# Nanobody design against a cytochrome c domain

This site asks a binder to handle two kinds of surface: helices where leucines sit among charged residues, and proline-rich loops whose polar groups are largely backbone. The target is a cytochrome c domain-containing protein from Pseudomonadota, and the binder is a nanobody. All structures here are computer models, and all binding effects are predicted from them rather than measured.

Target: MIQLTPVSAALDTARQAELLYLLKHDCGSCHGMTRKGGLGPPLLPENLRDRPPMFMENTVLDGRPGTPMPPWRGLLTEQEVRWLVEAIRRGEGL

Starting nanobody: QVQLQESGGGLVQAGGSLRLSCAASGSSFSRTNMGWYRQAPGKLRELVAAISSGGFTRYADSVKGRFTISRDNAKNTVYLQMNSLKAEDTAVYYCNAKVQTYYGTRDYWGQGTQVTVSS

The predicted pose of the binder on its target:
Amino acid sequence: MIQLTPVSAALDTARQAELLYLLKHDCGSCHGMTRKGGLGPPLLPENLRDRPPMFMENTVLDGRPGTPMPPWRGLLTEQEVRWLVEAIRRGEGL
Amino acid sequence: QVQLQESGGGLVQAGGSLRLSCAASGSSFSRTNMGWYRQAPGKLRELVAAISSGGFTRYADSVKGRFTISRDNAKNTVYLQMNSLKAEDTAVYYCNAKVQTYYGTRDYWGQGTQVTVSS
């Protein structure tokens, strides 16, 4: 059902920094190092404004069959994905 | 069509060290997430460590601080340095590669290498 409290607020700052590194280098390899797009679509805040955060979270966790977007479940926890999606939506690290 | 070849397993005393290697052959691994899993008799296969193509890592809590995963993308090889080994680390260790295709991710597994930690 709907989560009332964002779990992402519990990640320590060291892990947050690691996730931003992943965003730049792993996600950026397909979505662009400045998130303007590449093999994958752009991930700028204006590109994502109308996308539900839960849809983005599920896409990162489970991938998108029929596309190059891989599942990250296992390498990233659900808590880490929620934090990452929030960071992407606010333009963190740009 | 990706083949994974593991090496480095064996018998070791508690407190000792081993280094596992997994060489991959086949398609390009530039976007491949790789990992090590293990399975002890009577237990489910569990993640030990994983590494993204960009170097992001994850470790099982039971191995943090003792095991280090690394990769050499030029050789399509991933390594697991296992230090301070304990009896509970005894298991078959499996290499895993998650290869990106246009149609999604495909998982490839090695045949496994036995690690036995004696007291």

Numbering runs sequentially along each chain, not by an antibody scheme. Each mutant is made from the template, the best design so far, and compared with it.

1. Think of F56N with T57I, both in CDR2, as a large predicted downgrade to binding. The template's F56 lies against target R15, E18, L19, L22, L75 and L76, while its T57 only grazes the target. The mutant has no reliable docked position. Asparagine is probably too small and polar for this leucine-rich patch, though T57I may contribute. The template stays.

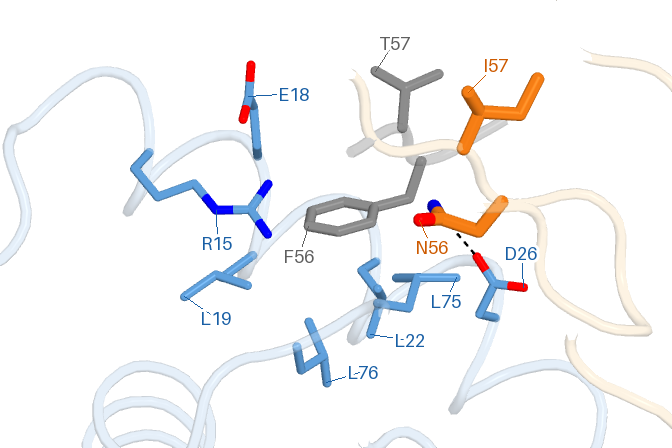
F56N and T57I near target R15, L19, L22 and L75, with old side chains gray, new ones orange and target residues blue. Each close-up shows one of several predicted models, with close polar atoms joined by dashes; only those that persist from model to model count as bonds in the text.

2. G55A with F56P is likely a major setback. Binder G55 sits at the fringe of target D26, and after the edits the model cannot settle on a placement. Proline removes the aromatic ring, and both edits restrict the CDR2 backbone, so lost packing or a distorted loop could be responsible. Neither is kept.

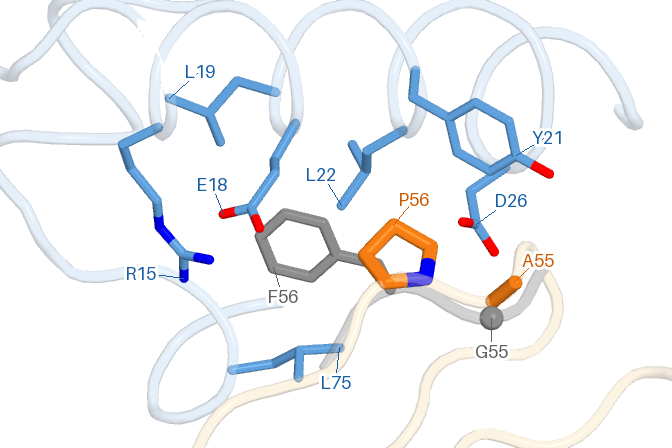
F56P and G55A, laid onto the template's pose, near target L19, L22, D26 and L75.

3. For binding to the target, I51L with F56Y is predicted to be very harmful. Binder I51 has only marginal contact with target L75, and the mutant yields no dependable complex. Tyrosine keeps the ring but adds a hydroxyl that the leucines may not accommodate, although I51L could also disturb CDR2. Both are dropped.

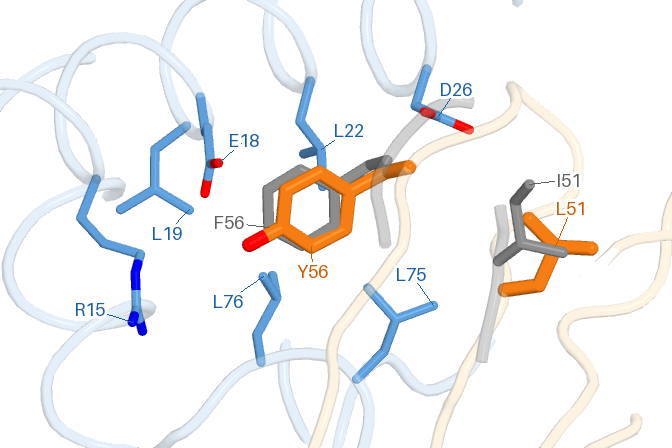
F56Y and I51L near target L19, L22, L75 and L76.

4. Think of R58H in CDR2 with Y103F in CDR3 as neutral for predicted binding. Binder H58 still rests on target L75 but gives up arginine's salt bridge to E80 and hydrogen bond to the L75 backbone. It also escapes the like charge of target R15, and binder L47 gains contact with target G74, so gains and losses may cancel. Binder position 103 stays peripheral. The template is unchanged.

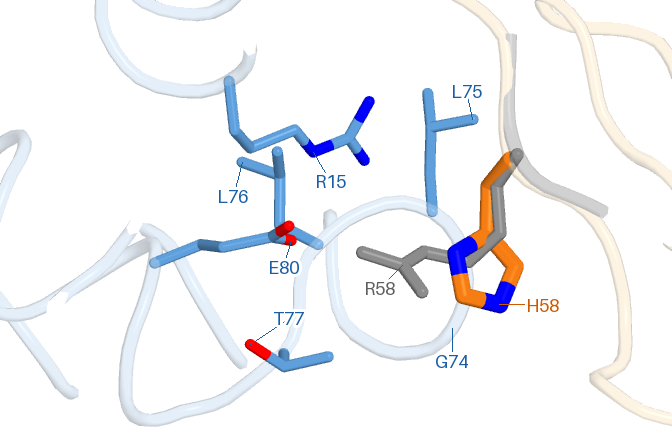
R58H near target R15, L75 and E80.

5. S52D in CDR2 with Y102F in CDR3 is likely a severe setback. Binder S52 hydrogen-bonds to target D26 and contacts W72, whereas binder Y102 just skims target G66 and P68. The mutant cannot be placed with confidence. Repulsion between the new aspartate and target D26 is a plausible cause, though the edits are not separated. Neither carries forward.

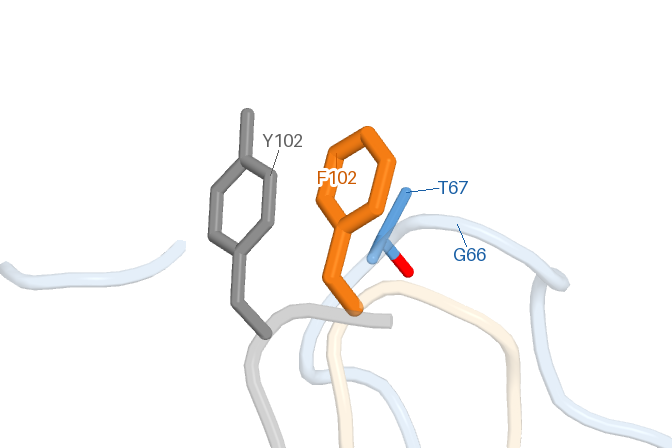
Y102F, laid onto the template's pose, near target G66 and T67.

6. F56H with the CDR3 edit G104D is expected to harm binding greatly. Binder G104 only brushes target T67, and the mutant again lacks a credible docking. Histidine puts a smaller, more polar ring on the leucine patch, while aspartate adds charge and limits loop flexibility. Either could matter, and the template stays.

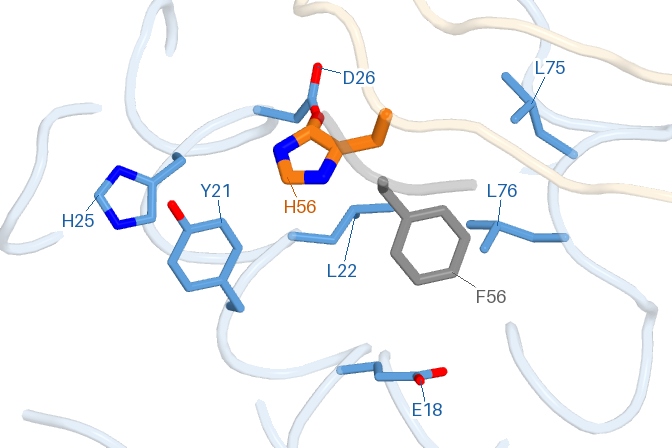
F56H near target E18, L22, L75 and L76.

7. Think of G54H in CDR2 as a predicted upgrade to binding. Binder G54 offers only a backbone hydrogen bond to target D26. Histidine retains it, adds a backbone bond to target Y21, lies against H25 and D26, and hydrogen-bonds to D26 through its side chain. A polar ring appears well suited to this polar part of the helix. This mutant becomes the template.

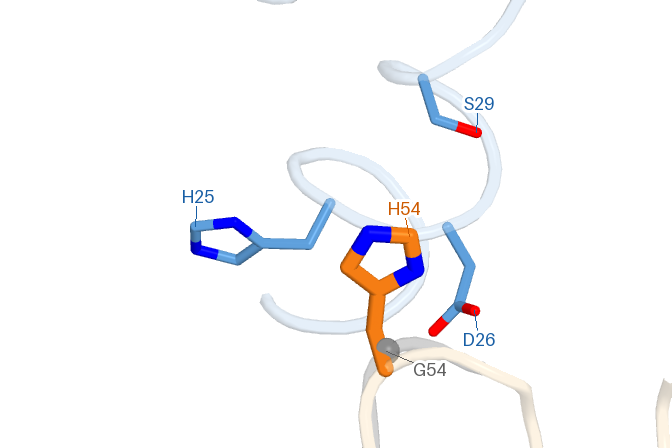
G54H near target H25, D26 and S29.

8. F56H on its own is likely a major setback. The template's phenylalanine covers target L19, L22, L75 and L76, and with histidine there the model finds no convincing complex. This edit is therefore sufficient for the loss, which suggests that the patch needs a nonpolar ring. The template keeps F56.

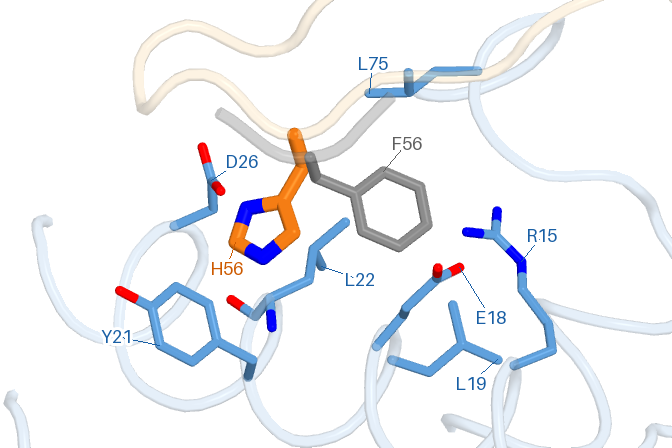
F56H near target R15, L19, L22 and L75.

9. For binding, the CDR3 edits K98I, T101A and Y103D are together predicted to be beneficial. Binder K98 has no steady contact, but I98 meets target P71, a sensible nonpolar pairing. Binder A101 and D103 remain at the rim, and T105 shifts from target P71 toward P68. In CDR2, A50 gains contact with target L75, while R58 bonds to the target R73 backbone and no longer sits close to R15. No edit can be credited alone, and all three enter the template.

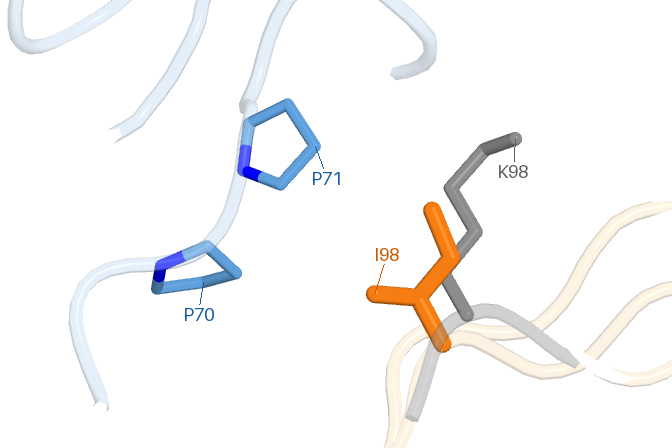
K98I near target P70 and P71.

10. Think of N33M in CDR1 with T105W in CDR3 as making no real difference to predicted binding. Binder M33 keeps asparagine's contacts with target W72 and L75 and adds P70. Binder W105 stays on target P70, trades P68 for P71 and hydrogen-bonds to the M69 backbone, while binder Q100 regains a bond to the target P68 backbone. The contacts do not explain why this brings no gain. The template stays.

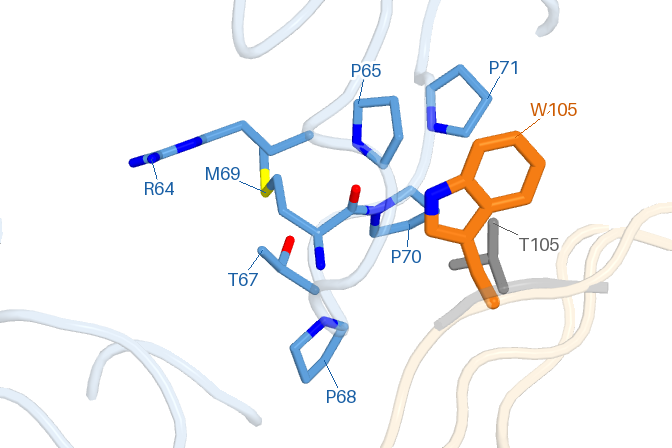
T105W near target M69, P70 and P71.

11. Q100T with T105A, both in CDR3, is likely an improvement. Binder position 100 moves from target P70 to P68, while position 105 releases P68 and keeps P70. The shorter side chains may fit the proline loop more comfortably, but their separate effects are unknown. Both join the template.

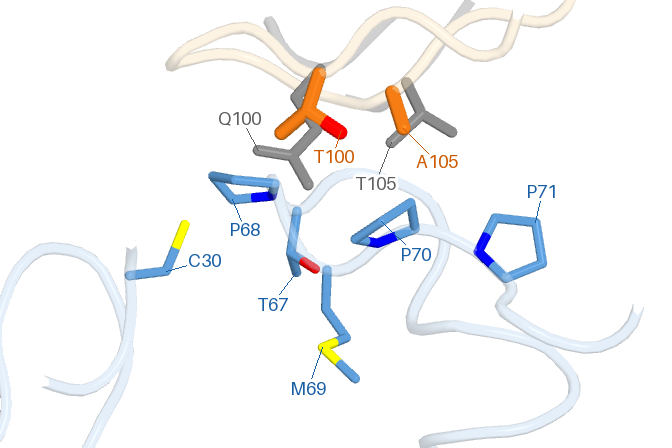
T105A and Q100T near target P68 and P70.

12. R31H in CDR1 with H54M and R58I in CDR2 is predicted to be very damaging to binding. In the template, R31 hydrogen-bonds to target S29 and contacts C30, H54 bonds to target D26, and R58 bonds to the target R73 backbone. The mutant has no trustworthy placement. Disturbing these polar anchors together may be too costly, but the blame cannot be divided. All are discarded.

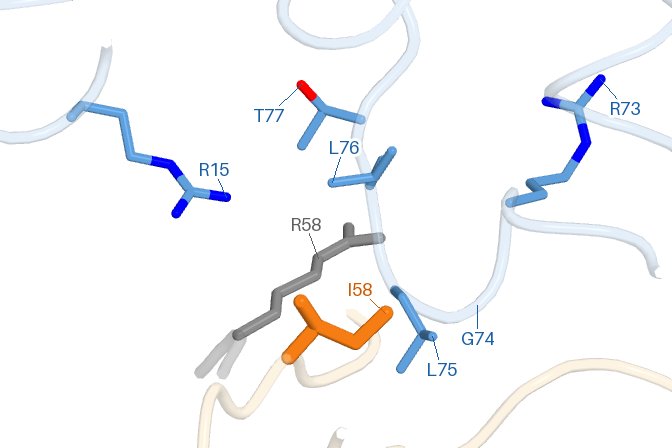
R58I near target R15, R73 and L75.

13. Think of A105S in CDR3 as a neutral edit for predicted binding. Like alanine, serine lies against target P70. Its backbone now hydrogen-bonds to that of target T67, and binder S53 bonds to target D26. These bonds may merely replace ones made with water. The template keeps A105.

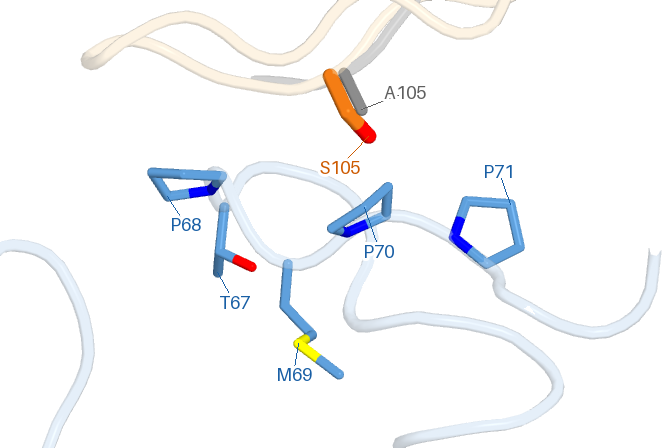
A105S near target T67 and P70.

14. I98F in CDR3 is likely a setback. Both side chains contact target P71, and binder S53 even gains a bond to target D26, so the contacts give no clear reason. The larger, flat ring may fit less well than isoleucine. The template keeps I98.

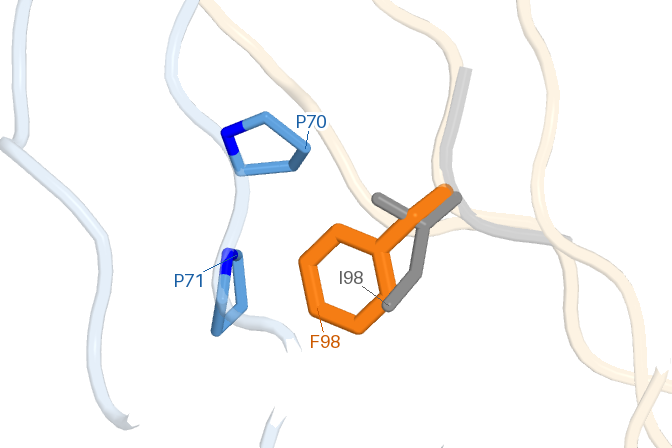
I98F near target P70 and P71.

15. For binding, the reversion H54G in CDR2 is predicted to be harmful. Glycine keeps only the backbone bond to target D26, losing the bond to Y21 and all of histidine's side-chain contacts with H25 and D26. Histidine's advantage thus persists alongside the edited CDR3, and H54 stays.

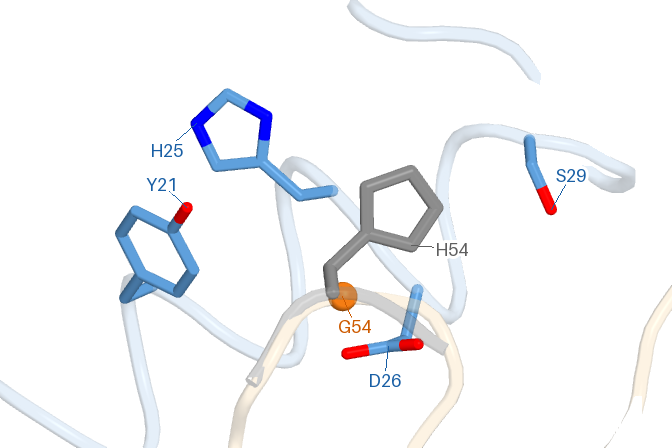
H54G near target Y21, H25 and D26.

16. Think of S52G in CDR2 with Y102W in CDR3 as a large predicted downgrade. Binder G52 cannot make serine's hydrogen bond to target D26, and binder W102 only grazes target P65 instead of L39 and P68. The nanobody shifts: its R31 leaves target S29 and C30, its N33 trades target W72 for bonds to the P71 and R73 backbone, and its F56 picks up W72. The lost anchor or the added bulk could drive this. Neither edit is kept.

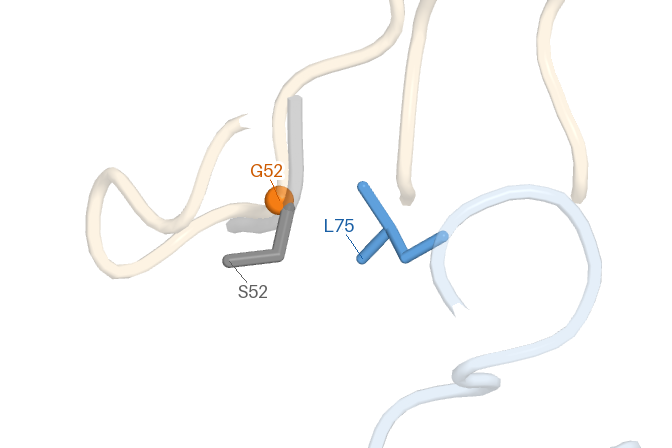
S52G near target L75, with the old binder laid onto the new pose.

The best design overall is mutant 11, which carries G54H, K98I, Q100T, T101A, Y103D and T105A. It is predicted to bind far better than the starting nanobody, with a confidently modelled interface.

Final nanobody: QVQLQESGGGLVQAGGSLRLSCAASGSSFSRTNMGWYRQAPGKLRELVAAISSHGFTRYADSVKGRFTISRDNAKNTVYLQMNSLKAEDTAVYYCNAIVTAYDGARDYWGQGTQVTVSS

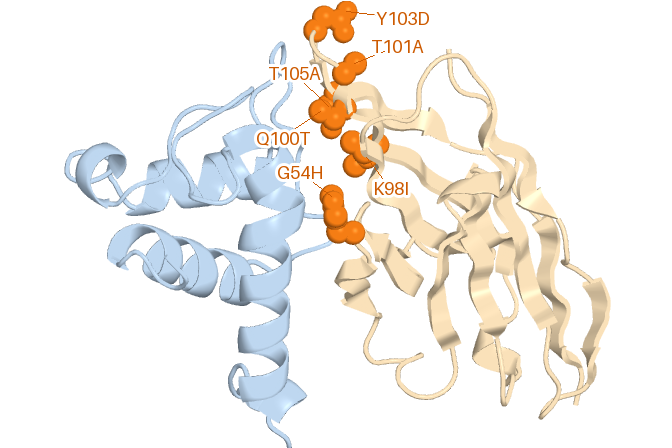
The whole final complex, with the target pale blue, the binder pale orange and side chains that differ from the start as orange spheres.

The predictions favor a CDR2 that matches nonpolar and polar patches separately. Binder F56 covers the target's leucines, with A50 and R58 also against target L75. Binder S52 and H54 supply hydrogen bonds to target D26, and binder R31 reaches target S29. Every mutant replacing F56 or S52 is predicted to fare far worse, although only F56H is tested alone.

Along target P68, P70 and P71, the predictions favor modest side chains: isoleucine at binder position 98, threonine at 100, and alanine or serine at 105. They argue against polar replacements at 56, glycine at 54, phenylalanine at 98 and, less certainly, an acidic residue facing target D26.